Mutating a nanobody against a GreA/GreB domain protein

The target is a Flavobacteriia protein that contains a C-terminal domain of the kind found in the transcription elongation factors GreA and GreB. The binder is a 125-residue nanobody. All structures and binding effects here are predicted by computer, and none is measured in a lab.

Target sequence: MSIKNQIINHYQVLLQDKIDVYQDLIASLTEDAQNDAKSSAGDKHETTLSKLHIEQEKIALKLNEALTQKQVVTKIDLDQQTDRVVLGSLVKTNNLIVLIATALPKITIDNQSFFSISPQSPLGEQLLGQEIGHTFQMNQVHYEILEIL

Starting nanobody: QVQLVESGGGLVQAGGSLRLSCAASGRTSDLYGVGWFRQAPGKEREFVAAIDLDLGITYYADSVKGRFTISRDNAKNTVYLQMNSLKPEDTAVYYCAAATEARDTLEDEEDYDYWGQGTQVTVSS

This is the structural model for those sequences.
């Protein structure tokens, strides 16, 4: 299994676990709202239901975000070969190795760190469309593109 | 959880400098990013600067680029905002905020999970 495939598999598992947690939270909040509606009356009941509804909306937004991120990662073509950095590229530089996809936590595989960023991030904007050998400086750190996978 | 304590605010004359500090304590290992926001009297809170803690990538509002510098000291779990060439329009309460989820950008206040109490910065003409 290629390192790119391993990175993508790690992120898919991470995102699915997050999705599962959010789905369980939404189900639990829905049950709480139903039980509270049956047992409560008056102003306190209305305030409690309003707080539960607000929390449900917050979790639903987080779920939609995670689903979108999983779609980005899942659509990456493991067999792509390009001369320039594009969405889905795994870019090796002199300082770090970064997947161009969506913002996700750093991961470590066999004592090597890998990062995931969106094309819209500052580092993503510097890398997107560039070729092997391209150099740039960001935050006084010098970068050179060494590989595009 | 995470507690954020800002310090370094105060009164300064236009053209002067201040350095704000944001000390984080608690479960800080899960933090992805730290940002600074500010709110002037009668205005909405606005983004100032942020830093991601994995890559060290920095973000700045256009109004502060070239004048403000965000940095970190991982050994102290502290993020700094160096504010140079201060102007009266920089007068505001400055808030430190921390995000626990990776984000495409760190400029949106809705993405921050923890907030400090704020520190006043007043720039006199």

Residues are numbered sequentially along each chain, with no antibody numbering scheme. The starting design sits on the target through two loops. In CDR2, Asp54 and Leu55 lean on the target's Phe115, and Asp54 also hydrogen-bonds to the backbone of target Lys106. Ile57 rests on the target's Pro122, Leu123 and Met138, Tyr59 shares that proline, and Thr58 hydrogen-bonds to target Asn139.

In CDR3, Glu101 and Arg103 form salt bridges with the target's helical residues Lys18 and Glu65, respectively. Ala102 lies against the target's Ala103 and Leu104, and Asp104 against its Ser118. Each round mutates the running best, which begins as this design.

Round 1. Asp104→Lys reverses the charge of the CDR3 residue beside target Ser118. From what the model says, this likely diminishes binding severely. The variant has no reliable docked position, so its contacts are unknown. A long, positive side chain may be a poor substitute where a short acid can nestle against polar groups.

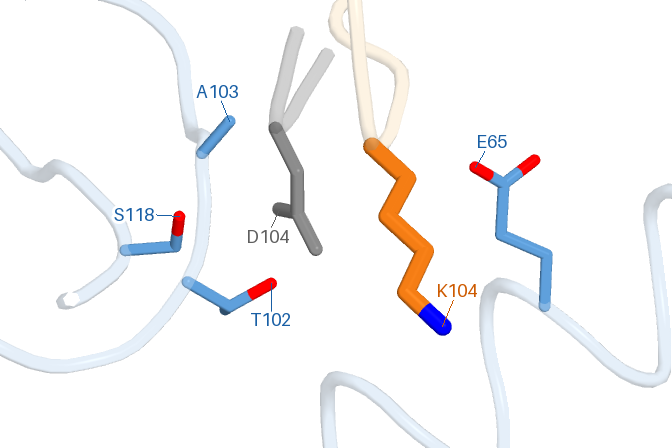
Asp104→Lys overlaid on the earlier pose near target Glu65, Thr102, Ala103 and Ser118, with the old side chain gray, the new one orange and target residues blue. Here and below, any dashes link polar atoms that lie close in one sampled model; the text follows the consensus of the predictions, so the two can differ.

Round 2. Leu55→Trp + Arg103→Lys changes both the CDR2 contact with target Phe115 and the CDR3 salt bridge to target Glu65. The pair is expected to weaken the complex greatly, and again the model cannot place the nanobody with confidence. Tryptophan may be too bulky, or lysine may sit differently from arginine despite sharing its charge. This round cannot separate the two.

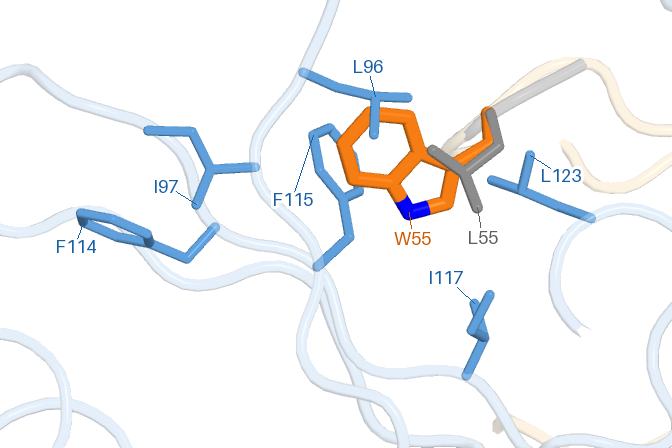
Leu55→Trp overlaid on the earlier pose, with target Leu96, Phe115, Ile117 and Leu123.

Round 3. Asp104→Phe puts an aromatic ring in place of the acid next to target Ser118. With this mutation, the binder's predicted hold loosens sharply, and no dependable binding mode emerges. Lysine and phenylalanine are both larger than aspartate and neither can accept a hydrogen bond through its side chain, so this spot probably wants something small and polar.

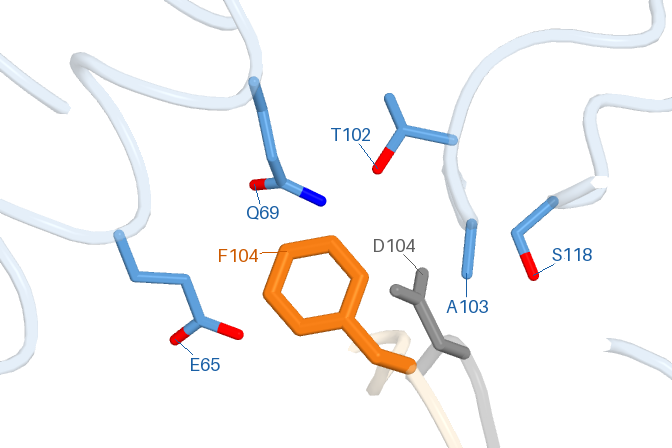
Asp104→Phe overlaid on the earlier pose, with target Glu65, Gln69, Thr102, Ala103 and Ser118.

Round 4. Glu101→Tyr replaces the CDR3 partner in the salt bridge with target Lys18. The variant is predicted to bind worse and is dropped. The tyrosine lies against the target's Lys18, Glu65 and Ala66 and hydrogen-bonds to its Gln69. Elsewhere, binder Gly56, Asp104 and Asp113 pick up polar contacts, while Ile57 loses touch with target Met138. The new contacts apparently do not repay the loss of a matched charge pair.

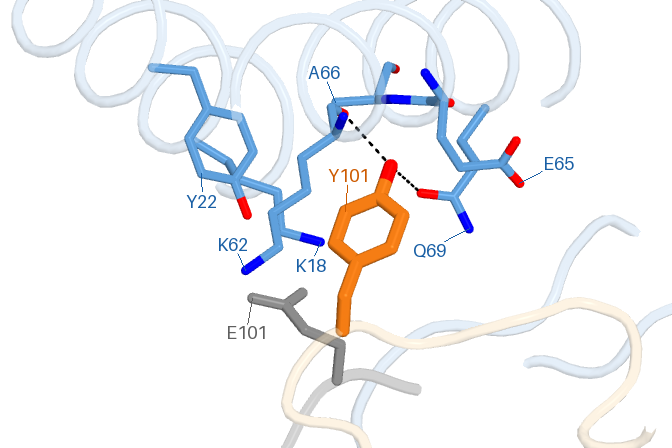
Glu101→Tyr with target Lys18, Tyr22, Lys62, Glu65, Ala66 and Gln69.

Round 5. Ser29→Asp + Ala99→Leu alters a residue in CDR1 and another in CDR3, neither in steady contact with the target. The pair boosts predicted affinity and becomes the running best. The new side chains also stay clear of the target, so contacts do not explain the gain. An effect on loop shape is possible, but neither mutation can be credited individually.

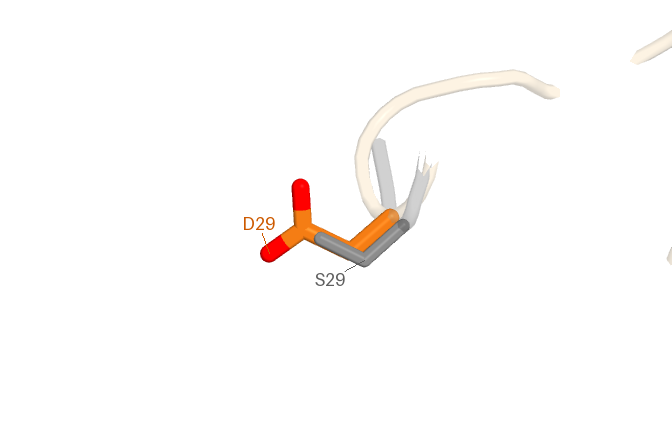
Ser29→Asp, with no target residue close enough to draw.

Round 6. Ile57→Met changes the CDR2 residue resting on target Pro122, Leu123 and Met138. Computed affinity is higher than for the running best, and the mutation is carried forward. Methionine keeps those neighbors and also reaches target Ser121. The backbone hydrogen bond to target Asn139 passes from binder Thr58 to Gly56, and Asp104 trades a hydrogen bond with target Ser118 for one with the backbone of target Ala103. A longer, unbranched side chain probably follows this greasy surface more closely.

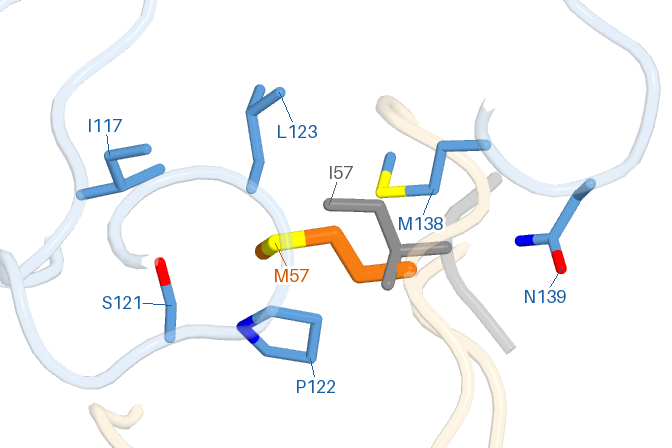
Ile57→Met with target Ile117, Ser121, Pro122, Leu123, Met138 and Asn139.

Round 7. Met57→Ile + Arg103→Gly restores the original residue on the target's Pro122 patch and removes the side chain paired with target Glu65. According to the model, binding likely falls a long way, and no trustworthy pose remains. The round 5 design docks with Ile57 and differs from this variant only at position 103, which points to glycine as the cause of the lost pose. It offers no side chain to pack and may leave CDR3 too floppy.

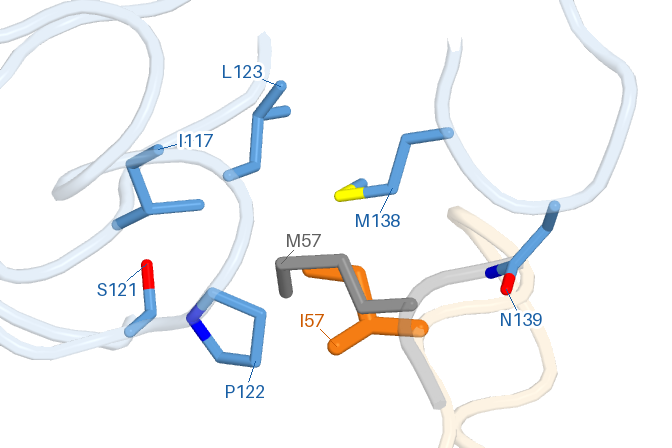
Met57→Ile with target Ile117, Ser121, Pro122, Leu123, Met138 and Asn139.

Round 8. Leu55→Tyr + Arg103→Tyr places rings at the positions facing target Phe115 and Glu65. This is expected to make the complex much weaker. Tyr55 touches the target's Phe115 and Ile117, but Tyr103 only grazes its Lys62 and Ala103, and the salt bridge is gone. Binder Asp54 and Glu101 gain hydrogen bonds, while Gly56 loses its bond to target Asn139 and Met57 slips off target Ser121. The rings may push the loops out of position, though the blame cannot be divided.

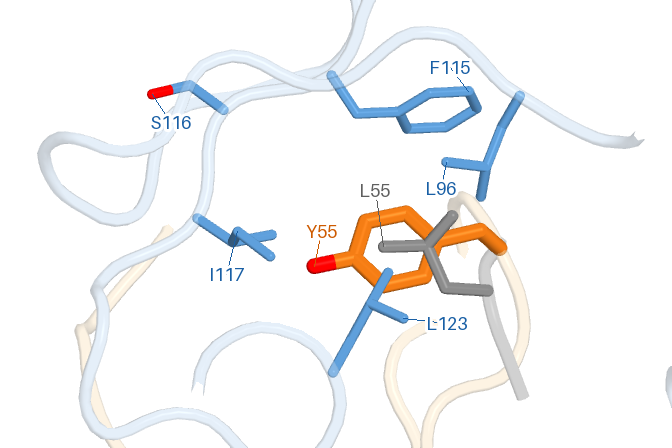
Leu55→Tyr with target Leu96, Phe115, Ser116, Ile117 and Leu123.

Round 9. Leu55→Phe changes only the CDR2 residue that leans on target Phe115. The modelled grip on the target loosens, even though the ring spreads across the target's Leu96, Phe115, Ile117 and Leu123. Binder Glu101 also ends up near target Glu65, where like charges would repel. Every variant with a ring at position 55 has fared worse, which suggests that the extra bulk disturbs how the nanobody sits.

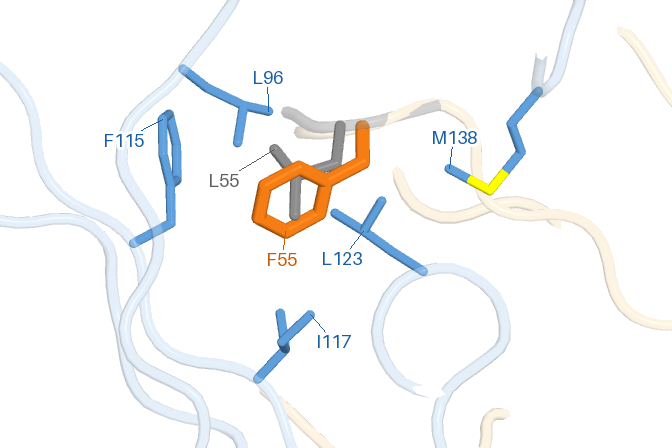
Leu55→Phe with target Leu96, Phe115, Ile117, Leu123 and Met138.

Round 10. Arg103→Ile exchanges the salt bridge partner of target Glu65 for a branched hydrocarbon. The variant is predicted to bind better and takes over as the running best. Isoleucine packs against Glu65, and other CDR3 contacts appear: Glu101 hydrogen-bonds to target Tyr22, Asp104 presses on target Thr102, and Asp113 forms a salt bridge with target Lys62. Fit seems to matter more than charge here. A compact, branched side chain may steady the loop in a way that glycine, a flexible lysine or a large tyrosine would not.

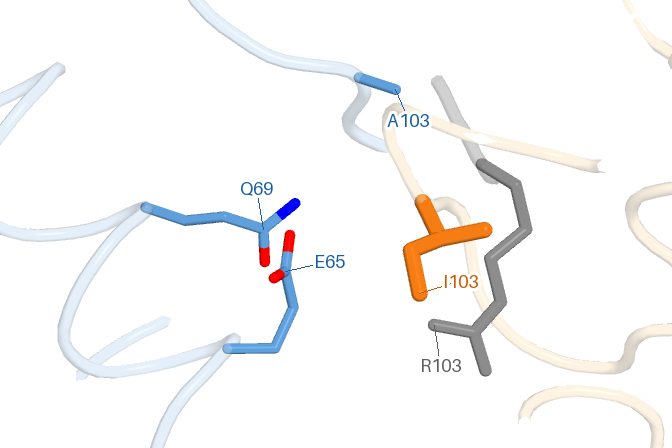
Arg103→Ile with target Glu65, Gln69 and Ala103.

Round 11. Asp52→Asn neutralizes a CDR2 residue that has no lasting contact with the target. The mutation compromises predicted affinity. Asparagine makes no contact either, but CDR3 shifts: Ala102 gains target Pro105, Asp104 leaves target Ser118, and Asp113 loses its bridge to target Lys62. Asp52 may therefore help organize the binding loops from within the nanobody.

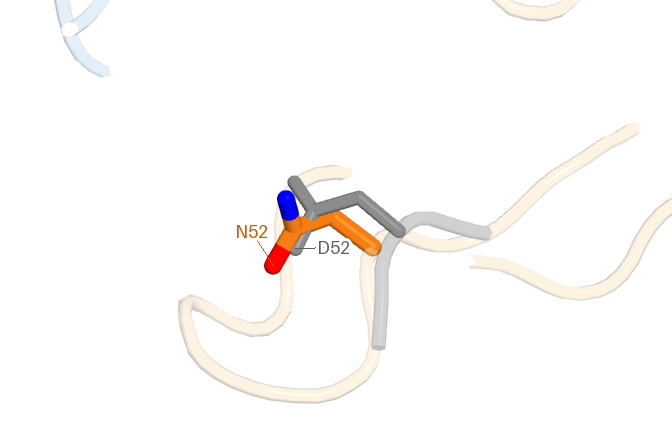
Asp52→Asn, with no target residue near enough to show.

Round 12. Asp113→Glu lengthens the CDR3 acid that pairs with target Lys62. Predicted affinity comes out lower than for the running best. The glutamate only brushes the lysine and no longer forms the salt bridge. The charge is unchanged, so the extra carbon probably carries the carboxylate out of position.

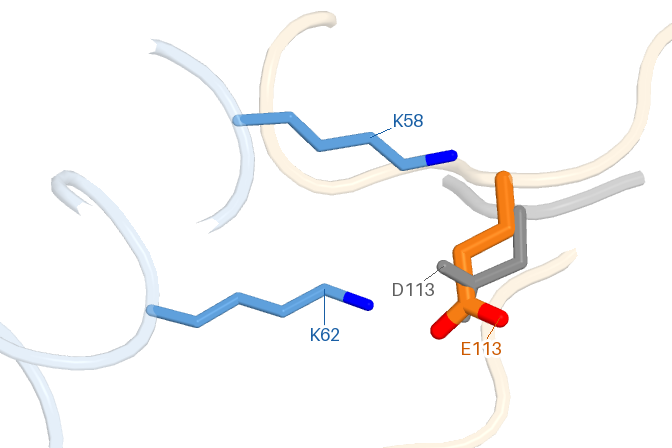
Asp113→Glu with target Lys58 and Lys62.

Round 13. Thr100→Leu puts a larger, greasier side chain at a CDR3 position with no steady target contact. The model says this likely has little effect on binding, and the running best stands. Leucine does not engage the target either, which probably explains the tolerance.

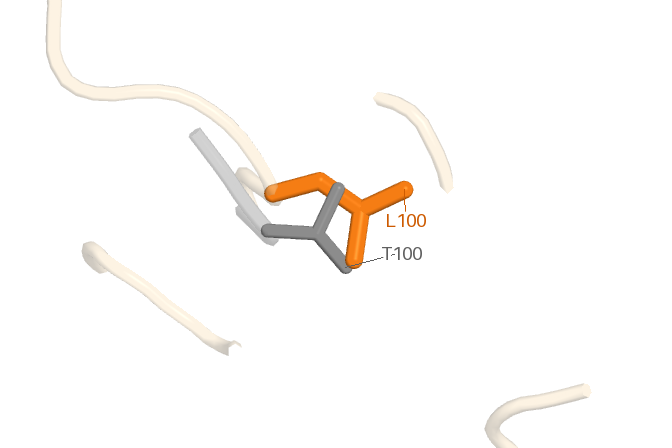
Thr100→Leu, with no target residue close enough to draw.

Round 14. Asp108→Asn removes a charge from another CDR3 residue that stays off the target. It is expected to leave the complex about as strong as before and is not kept. Asparagine likewise finds no partner. Unlike the same swap at position 52, this one seems to cost nothing.

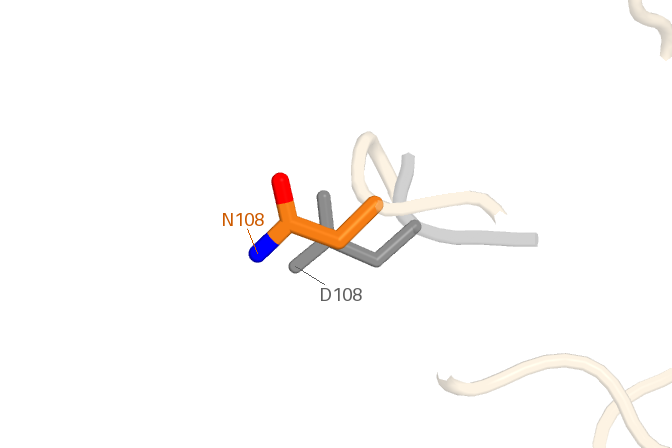
Asp108→Asn, with no target residue near enough to show.

Round 15. Asp108→Asn + Glu110→Asp neutralizes one CDR3 acid and shortens another, both without regular target contacts. The predicted hold is essentially unchanged, so the running best stays. Neither new residue settles on the target. Since Asn108 is tolerated alone, Asp110 appears to be tolerated too.

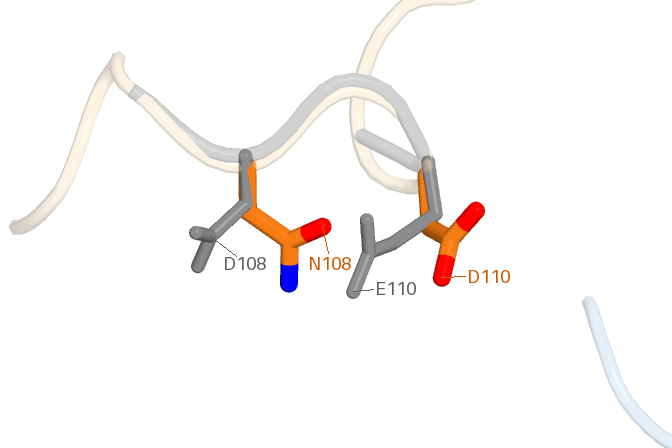
Glu110→Asp and Asp108→Asn, with no target residue close enough to draw.

Round 16. Thr100→Leu + Asp108→Asn combines the mutations from rounds 13 and 14, at positions that sit clear of the target. The prediction is no real gain and no real loss, and the pair is left behind. Both side chains remain out of contact, with no sign that they help each other.

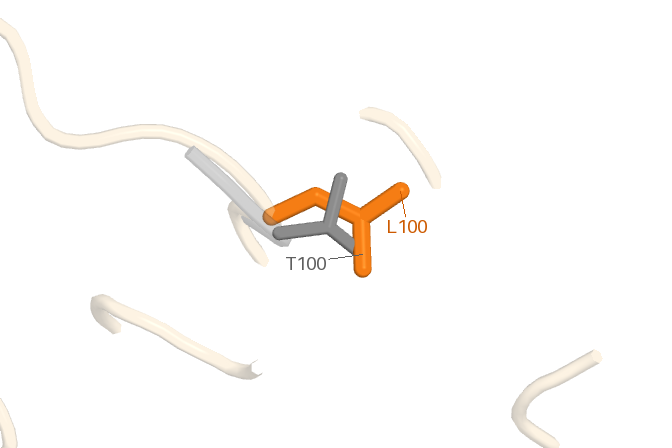
Thr100→Leu, with no target residue near enough to show.

Round 17. Met57→Ser + Ala102→Gly shrinks the CDR2 residue on target Ser121, Pro122 and Leu123 and the CDR3 residue on target Ala103 and Leu104. The pair badly compromises predicted affinity, and the model finds no convincing placement. Both mutations strip away nonpolar packing surface, and glycine may also loosen CDR3. Either or both could be responsible.

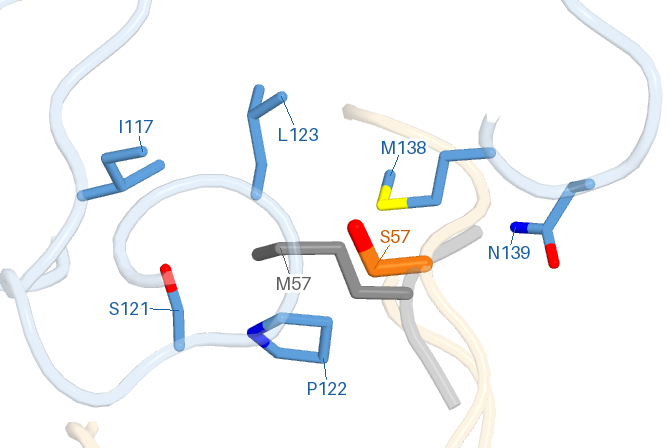
Met57→Ser with target Ile117, Ser121, Pro122, Leu123, Met138 and Asn139.

The best design overall comes from round 10 and carries Ser29→Asp + Ile57→Met + Ala99→Leu + Arg103→Ile. It is predicted to bind far better than the starting nanobody, with a confidently modelled interface.

Final nanobody: QVQLVESGGGLVQAGGSLRLSCAASGRTDDLYGVGWFRQAPGKEREFVAAIDLDLGMTYYADSVKGRFTISRDNAKNTVYLQMNSLKPEDTAVYYCAALTEAIDTLEDEEDYDYWGQGTQVTVSS

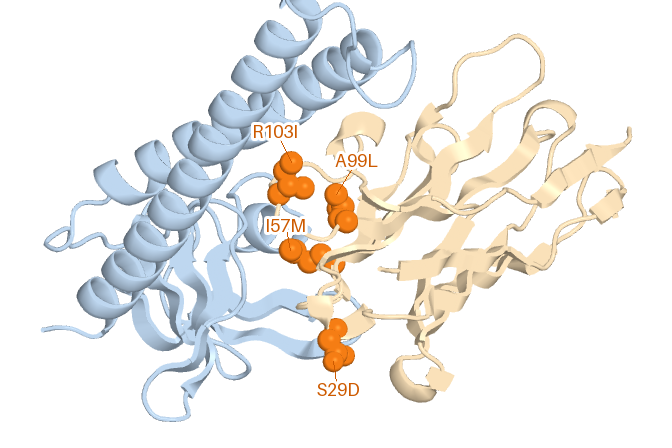
The whole final complex, with the target pale blue, the binder pale orange and the side chains that differ from the start as orange spheres.

So what does this target want from a binder? In CDR2, the predictions favor nonpolar side chains of moderate bulk: Leu55 against the target's Phe115, and a flexible Met57 across its Ser121, Pro122 and Leu123. Binder Tyr59 adds packing on that proline, and the Gly56 backbone hydrogen-bonds to target Asn139, though neither position is varied here.

In CDR3, they favor well-placed acids around compact nonpolar residues. Glu101 meets the target's Lys18 and Tyr22, Asp104 fits among its Thr102, Ala103 and Ser118, and the short Asp113 pairs with its Lys62. Binder Ala102 rests on target Ala103 and Leu104, and Ile103 is preferred to arginine beside target Glu65. Away from the interface, the predictions favor keeping Asp52 and the Asp29 and Leu99 pair, while positions 100, 108 and 110 accept the changes tried.

They argue against rings at binder positions 55 and 101, large side chains at 104, glycine at 103, a longer acid at 113, and shrinking 57 and 102 together. On this surface, a side chain that touches more of the target does not necessarily improve predicted binding.